Mutating an antibody Fv against a Sphingopyxis SH3b domain-containing protein

The target sequence: MLSMTTALALAMQTAAVPAPPACPAGLAAGSARIWVYSAPSAGARKTAKLRPGSPLFICNANAGWLYVLYRDRRHSCPGTAAGLDLRYTSTCASGWLPRHRVAIVSR

The starting Fv: VH: EVQLVESGGGLVQPGGSLRLSCAASGYSIYDNIQHWVRQAPGKGLEWVGMIMTKYSNTRFNPNFKDRFTISADTSKNTAYLQMNSLRAEDTAVYYCATDTKSTLALDYWGQGTLVTVSS VL: DIQMTQSPSSLSASVGDRVTITCKSSQSLYIVHLKKNALAWYQQKPGKAPKLLIYWASKLQSGVPSRFSGSGSGTDFTLTISSLQPEDFATYYCQQTHSVPYTFGQGTKVEIK

Here is the predicted structure of the unmutated complex.
């Protein structure tokens, strides 16, 4: 019979399989709808419009812009407040938002 | 070692239904994505769909027009492909497959199970 | 939907030959946040399940011989076998996993000359 001390030591040595990489969860901030852009530039093509409070997942940054993944009518994008597992990113809509229009909610 | 074993293939008449099983071992289907891929005799590979088991979320190749559904039973570590309104063109070997390394590629495949749809 | 076109549909080669198979996608397979191209290559022998060779366009899967390599980005991808061996006579498929629905190329059959 393994002792409690031995079981704890074994568990610590064989640490659980690392969690898959994830994008932090966020929300579309502000009181007005915000355009999603094809590139991190105000002159870029606008590809979608998000409502305030829309869930989104923050997957990259470029200067004053964040690259976000999100749900829409055609995209399931199954993330949670803990974030979006990168294995699911092929199911998401994506694009760039100004950094100040995104609030980070995951810790 | 990761293993995937399909079962439930067989002969079925047009318009019939069949449920395929994919029993997984060596990993948890709850924490992974299960895929179904089929191959008609002498033809190429066709992605059927997947289940993101943790979220009970599925996506499908639109060629199946809601005739197929994918489900999972995490207590049995098994995924299922329910096929309804079967047609002769659904005759194929059906594989289950998974991505164990978060690469978006299918690194483990079952042996396949043959479904034959004919009168 | 992203269409995948392989070239050639079949080829004949001898042991020791360098073999090149191309795969073109109808849209870029580059994933911004992963900084990877979502393109995989598989080998399939008759009566067997496909076997993963290459992922992220150029990364060799564990246990796959180093004579296999992948290259390309965006829409144009290549699988190369540097010195063909008897066990390499098979059908090869590319697959995109950039966007659902995932799609395969039509396959390239590599036959003994």
């Amino acid at each position: 019979m393994l002792s409690m001390t031995t079981a704890l030591a074994l568990a610590m040595q064989t640490a659980a399989v690392p969690a898959p990489p994830a994008c932090p969860a966020g929300l579309a901030a502000g009181s007005a709808r915000i355009w999603v852009y094809s590139a991190p530039s105000a002159g870029a093509r606008k590809t979608a419009k998000l409502r305030p409070g829309s869930p989104l997942f923050i997957c990259n940054a470029n200067a004053g812009w964040l690259y976000v993944l999100y749900r829409d009518r055609r995209h399931s994008c199954p993330g949670t407040a803990a974030g979006l597992d990168l294995r699911y990113t092929s199911t998401c809509a994506s694009g760039w938002l100004p950094r100040h229009r995104v609030a980070i909610v995951s810790r | 070692e990761v293993q995937l074993v399909e079962s439930g293939g067989g002969l079925v008449q047009p318009g019939g239904s069949l449920r395929l099983s994919c029993a997984a071992s060596g990993y948890s289907i709850y924490d992974n994505i299960q895929h179904w891929v089929r191959q008609a005799p002498g033809k190429g590979l066709e992605w059927v769909g997947m289940i993101m088991t943790k979220y009970s979320n599925t996506r499908f190749n639109p060629n199946f027009k809601d005739r197929f559904t994918i489900s999972a039973d995490t207590s049995k570590n098994t995924a299922y492909l329910q096929m309804n309104s079967l047609r002769a063109e659904d005759t194929a070997v059906y594989y289950c497959a998974t991505d164990t390394k978060s690469t978006l590629a299918l690194d483990y495949w079952g042996q396949g199970t043959l479904v034959t749809v004919s009168s | 939907d992203i269409q995948m076109t392989q070239s050639p549909s079949s080829l004949s080669a001898s042991v020791g030959d360098r073999v090149t198979i191309t795969c073109k996608s109808s849209q870029s397979l580059y994933i911004v946040h992963l900084k990877k191209n979502a393109l995989a290559w598989y080998q399939q022998k008759p009566g067997k399940a496909p076997k993963l060779l290459i992922y992220w366009a150029s990364k060799l899967q564990s246990g796959v011989p180093s004579r296999f390599s992948g290259s390309g980005s965006g829409t144009d991808f290549t699988l190369t076998i540097s010195s063909l061996q008897p066990e390499d006579f098979a059908t090869y498929y590319c697959q995109q996993t950039h966007s659902v629905p995932y799609t395969f190329g039509q396959g390239t059959k590599v036959e003994i000359k």

The site centred on a helical stretch of the target, L86, R87, Y88, T89, S90 and T91. It also took in strand residues C59, N60, Y67, L69 and W96, and loop residues including R74, S76 and P78. The heavy chain mainly faced S76, P78, R87 and Y88, while the light chain covered L86, T89, S90 and the strands. Numbering runs sequentially along each chain.

All structures and affinity changes here were computed, and none was measured. Each mutant was built on and compared with the template, meaning the best design up to that point.

The first mutant combined light-chain H98L and Y102N in CDR-L3, and predicted affinity was much lower. In the template, H98 hydrogen-bonded through its backbone to target S90, and the Y102 ring lay against the same serine. The mutant could not be placed reliably on the target, so its contacts were unknown.

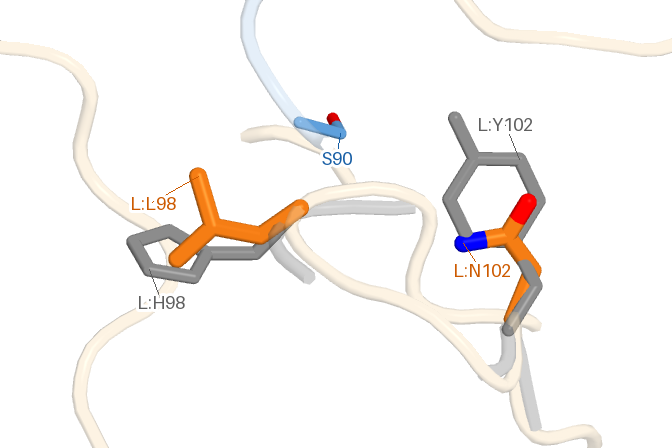
Light-chain H98L and Y102N overlaid on the template's pose near target S90, with old side chains gray, new ones orange and target residues blue. These views use one predicted model apiece and draw its polar contacts as dashes; the text follows the consensus of the predictions, so the two can differ.

Heavy-chain N57T, in CDR-H2, gave much higher predicted affinity. The asparagine had hydrogen-bonded to target S76, whereas threonine only grazed it, so the contacts did not explain the gain. The shorter, branched side chain may have suited the loop's shape better. This mutant became the template.

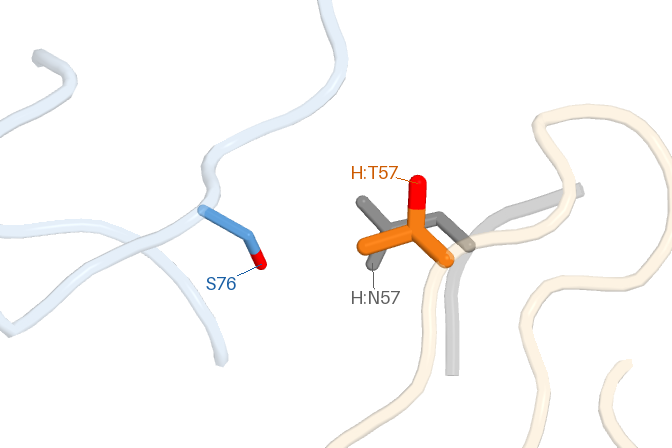
Heavy-chain N57T beside target S76.

With heavy-chain R59E and S102D, predicted affinity was higher again. In CDR-H2, R59 had hydrogen-bonded to the backbone of target R74. Glutamate instead bonded to S76, including its backbone, and rested against T91. In CDR-H3, D102 lay against target R87 as serine had, while heavy-chain L104 eased away from it. Added negative charge plausibly suited a site containing R74 and R87, although neither new residue formed a salt bridge and their contributions could not be separated. Both were carried forward.

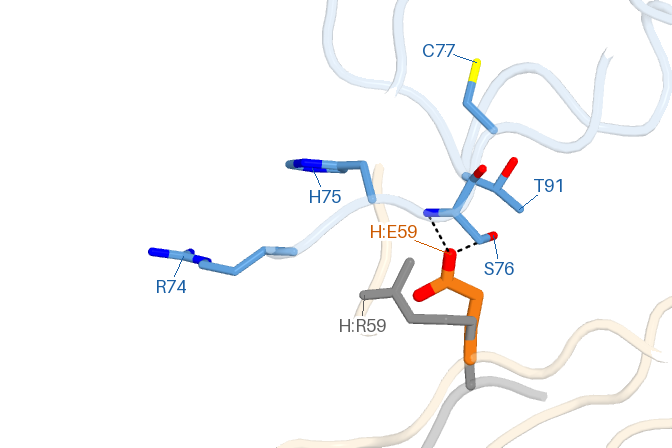
Heavy-chain R59E with target R74, H75, S76, C77 and T91.

Heavy-chain D31Q left predicted affinity about the same. This CDR-H1 residue hydrogen-bonded to target R87 through its own backbone, which glutamine did equally well, probably explaining the tolerance. The template kept D31.

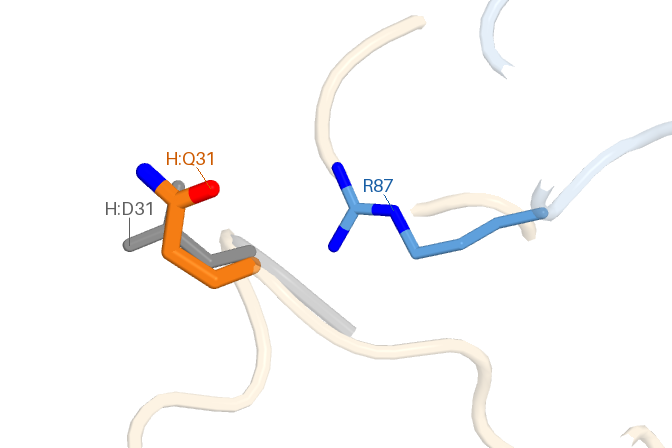
Heavy-chain D31Q beside target R87.

Pairing heavy-chain I33Y with M52I made predicted affinity much lower. I33 in CDR-H1 had rested on target Y88, and M52 in CDR-H2 had fitted against P78, Y88 and T91. No dependable binding arrangement emerged for the mutant. A bulky ring may have crowded Y88, or branched isoleucine may have lacked methionine's reach and flexibility.

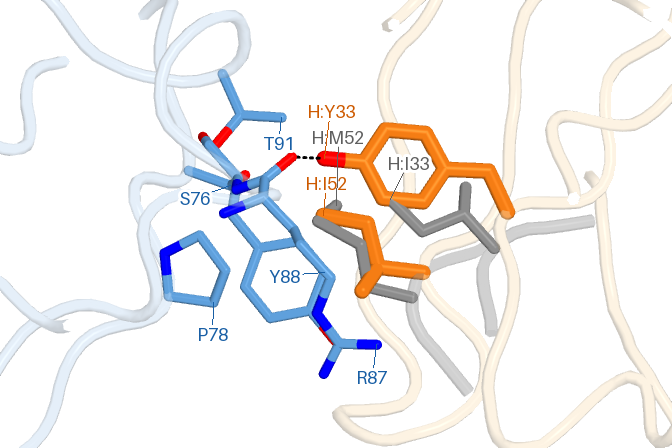
Heavy-chain M52I and I33Y with target S76, P78, R87, Y88 and T91.

Heavy-chain L104N with light-chain H98Q also had much lower predicted affinity. L104 in CDR-H3 had brushed target R87 and S90, and asparagine made no lasting contact. Q98 lost the backbone hydrogen bond to S90. Although light-chain Y102 gained a bond to that serine, light-chain I31, H33 and L34 lost packing against T89, L69 and L86 respectively. The disturbance thus appeared to spread into CDR-L1.

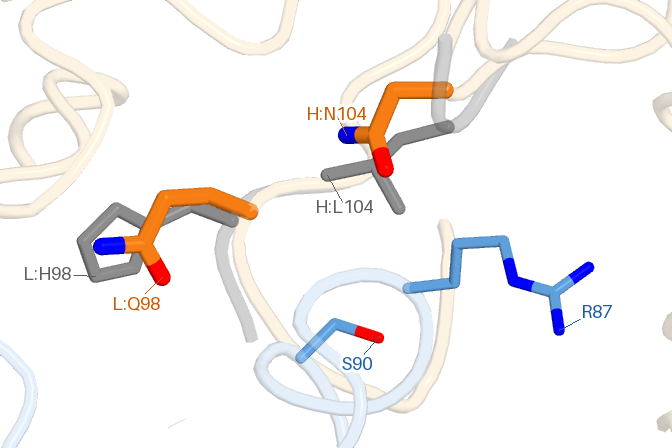
Light-chain H98Q and heavy-chain L104N with target R87 and S90.

For heavy-chain T57F plus light-chain H98Y, predicted affinity fell far below the template's. T57 had lightly touched target S76 and P78, and H98 had made its backbone bond to S90. The mutant's position on the target was too uncertain to read contacts from. Both mutations added bulk, and either ring could have been hard to accommodate.

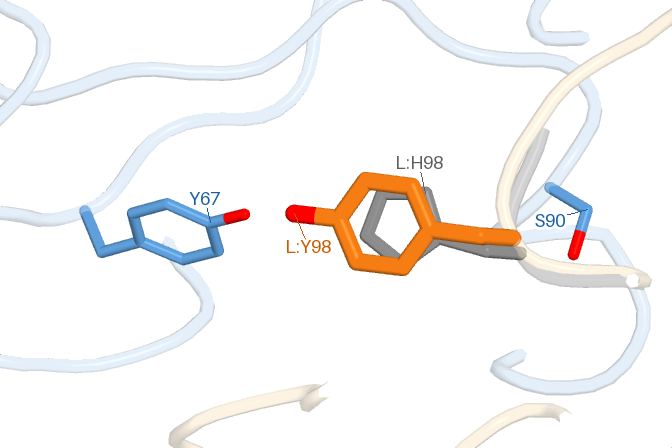
Light-chain H98Y overlaid on the template's pose, with target Y67 and S90.

Heavy-chain Y55M and light-chain V32L together gave higher predicted affinity. In CDR-H2, methionine preserved tyrosine's contacts with target P78 and Y88, and its flexible, nonpolar chain may have fitted those rings more comfortably. In CDR-L1, leucine stayed against target Y67 and W96 but gave up valine's contact with N60. Heavy-chain L104 also settled back against R87. This mutant became the template.

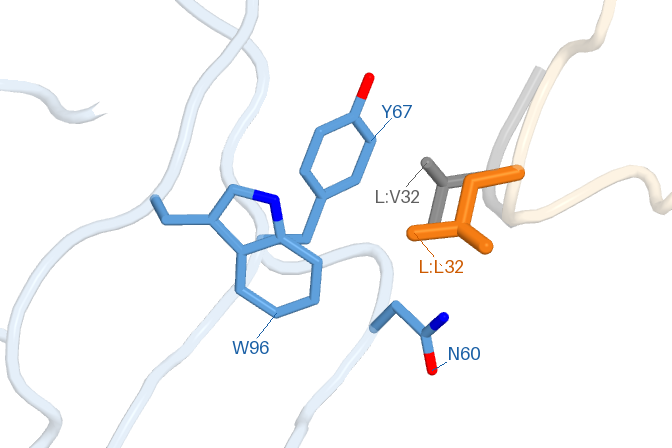
Light-chain V32L with target N60, Y67 and W96.

Predicted affinity was essentially unchanged by heavy-chain T58I with light-chain L32I. T58 in CDR-H2 had only skimmed target S76, so there was probably little to lose when isoleucine made no consistent contact. I32 covered Y67 and W96 as leucine had, suggesting that this aromatic patch accepted either shape. Neither mutation was kept.

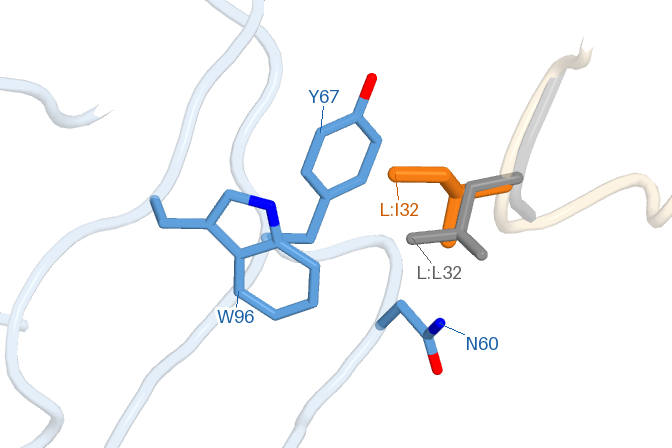
Light-chain L32I with target N60, Y67 and W96.

Light-chain H98L on its own produced much lower predicted affinity. The Fv shifted on the target, and both L98 and light-chain T97 lacked the template's backbone bonds to S90. Heavy-chain E59 lost its bond to the S76 backbone and light-chain I31 came off T89, while light-chain Y102 gained a bond to S90. Leucine has the same backbone atoms as histidine, so the histidine side chain probably helped hold CDR-L3 in position. A backbone contact does not necessarily mean that the side chain is free to change.

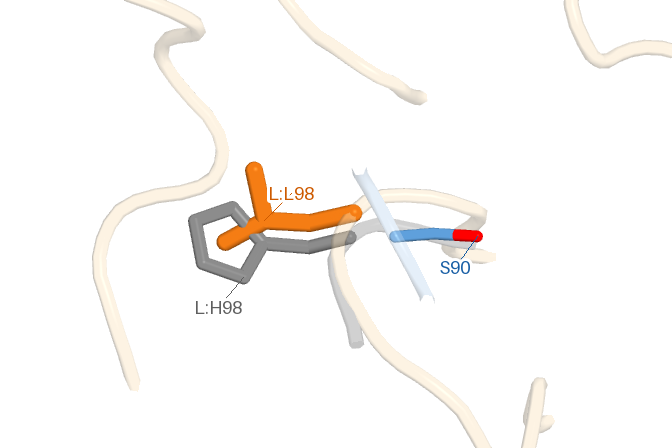
Light-chain H98L beside target S90.

The light-chain pair S99P and Y102H lowered predicted affinity. Position 99 was only marginally in contact with target S90 before and after, and H102 hydrogen-bonded to S90 where tyrosine had packed. Light-chain H98 picked up bonds to T89 and the S90 backbone, but its own backbone bond to S90 disappeared, as did that of T97. Light-chain I31 also left T89. The new bonds apparently did not make up for the original CDR-L3 arrangement.

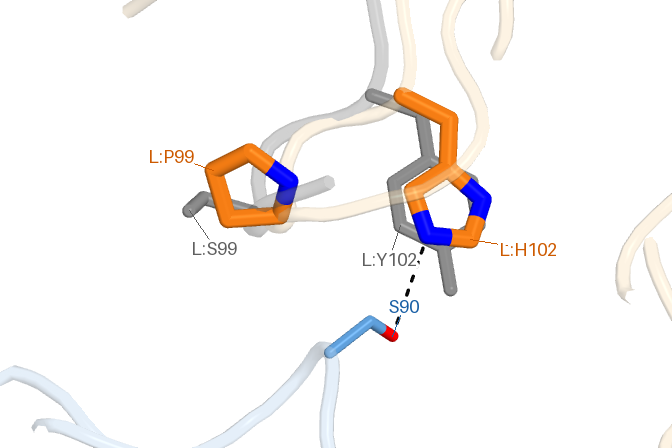
Light-chain Y102H and S99P beside target S90.

When heavy-chain I33D accompanied light-chain H98L, predicted affinity was much lower. Aspartate stayed against target Y88 and added a hydrogen bond to it, while L98 again lost the backbone bond to S90. Light-chain H33 gained contact with L86 and Y102 bonded to S90, but heavy-chain M52 left P78, heavy-chain D102 left R87 and light-chain I31 left T89. Since H98L alone had caused a large drop, the effect of I33D remained unclear.

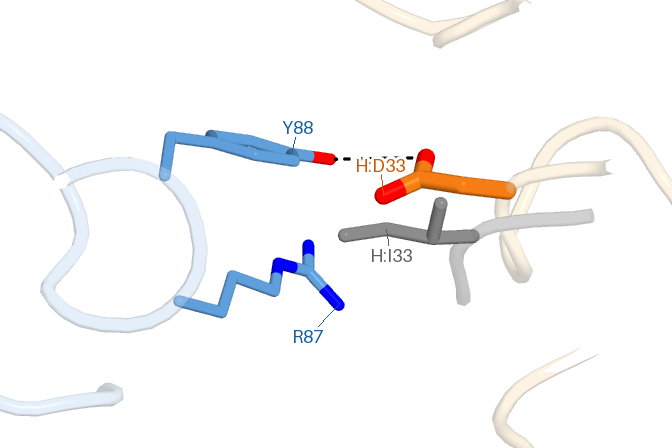
Heavy-chain I33D with target R87 and Y88.

Heavy-chain M55N with light-chain V100I came out lower in predicted affinity. Asparagine kept methionine's contacts and added hydrogen bonds to target Y88 and the P78 backbone. In CDR-L3, I100 retained valine's backbone-to-backbone bond with S90 and its contact with T91. The contacts alone did not account for the decline. Stripping water from a polar amide may have cost more than the bonds returned, or isoleucine may have been too large.

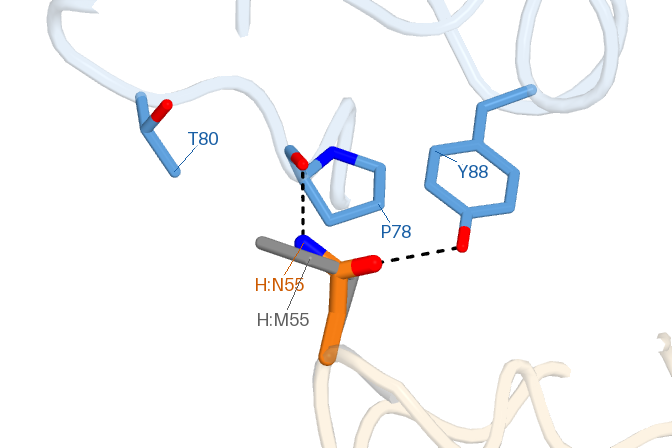
Heavy-chain M55N with target P78, T80 and Y88.

Reverting light-chain position 32 with L32V left predicted affinity about level. Valine stayed on target Y67 and W96 and recovered its N60 contact, while heavy-chain L104 loosened from R87. This suggested that heavy-chain Y55M had supplied most of the earlier paired gain. The template kept leucine.

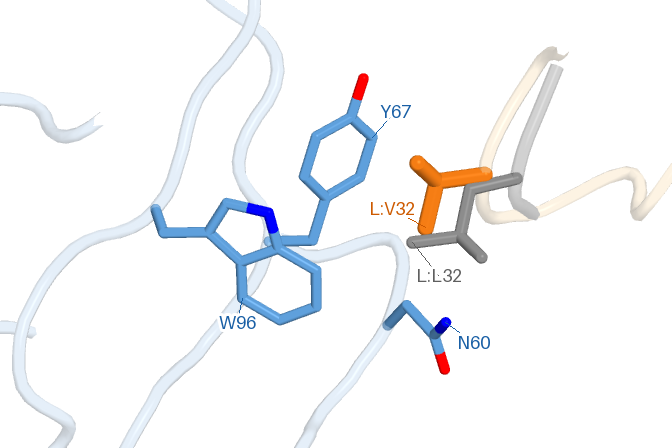
Light-chain L32V with target N60, Y67 and W96.

Predicted affinity was lower for heavy-chain I33V with light-chain T97D. Valine still rested on target Y88, as isoleucine had. In CDR-L3, however, D97 and its neighbour H98 both lacked the template's backbone bonds to S90, and light-chain Y102 bonded to the serine instead. That rearrangement was a plausible cause, though the smaller valine may also have contributed.

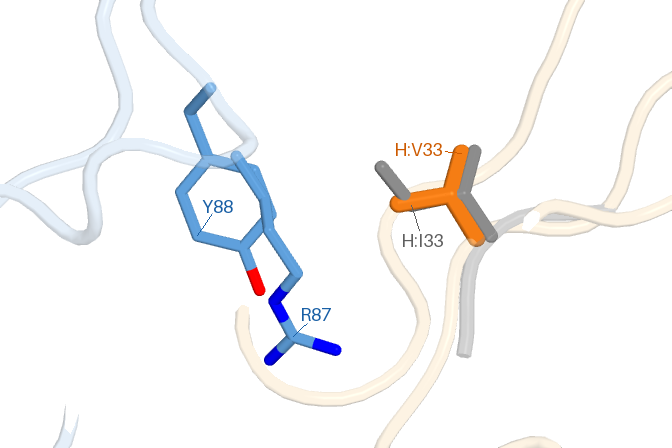
Heavy-chain I33V with target R87 and Y88.

Heavy-chain T57I with light-chain L32P also lowered predicted affinity. Isoleucine lay against target P78, as threonine did in this template. P32 kept the Y67 and W96 contacts and added a backbone bond to N60, while heavy-chain L104 lost its packing against R87. The contacts offered no clear explanation. Proline may have constrained CDR-L1, or position 57 may have preferred threonine's smaller size.

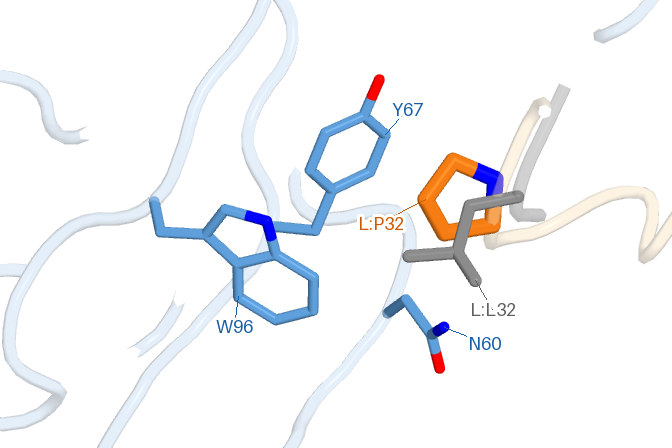
Light-chain L32P with target N60, Y67 and W96.

The best design overall carried heavy-chain Y55M, N57T, R59E and S102D, plus light-chain V32L. Its predicted affinity was much higher than the starting Fv's, and its interface was modelled with confidence.

The final Fv: VH: EVQLVESGGGLVQPGGSLRLSCAASGYSIYDNIQHWVRQAPGKGLEWVGMIMTKMSTTEFNPNFKDRFTISADTSKNTAYLQMNSLRAEDTAVYYCATDTKDTLALDYWGQGTLVTVSS VL: DIQMTQSPSSLSASVGDRVTITCKSSQSLYILHLKKNALAWYQQKPGKAPKLLIYWASKLQSGVPSRFSGSGSGTDFTLTISSLQPEDFATYYCQQTHSVPYTFGQGTKVEIK

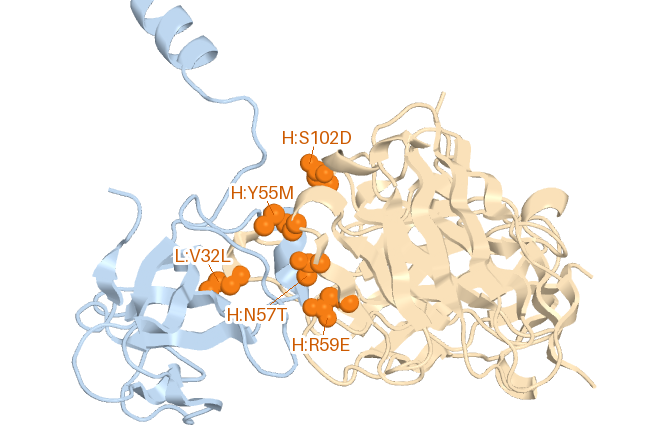
The final complex, with the target pale blue, the Fv pale orange and the side chains that differ from the start shown as orange spheres.

For this target, the predictions favored a CDR-L3 that held S90 through the backbones of light-chain T97, H98 and V100, with Y102 lying alongside. Histidine at 98 looked especially worth keeping, since every mutant that replaced it had much lower predicted affinity. In CDR-L1, H33 contacted target C59, L69 and T89, and L34 covered L86. Light-chain position 32 accepted valine, leucine or isoleucine against Y67 and W96.

On the heavy chain, the predictions favored nonpolar I33, M52 and M55 around the P78 and Y88 patch, with a compact threonine at 57. They also favored the acidic pair of E59 near S76 and D102 near R87, while position 31 tolerated glutamine in place of aspartate. Mutants that put large rings at heavy-chain 33 or 57, or proline in the light-chain loops, were predicted to bind less well, though each carried another mutation too. Above all, the predictions argued against disturbing the backbone hold on S90, or choosing a mutation simply because it added a hydrogen bond.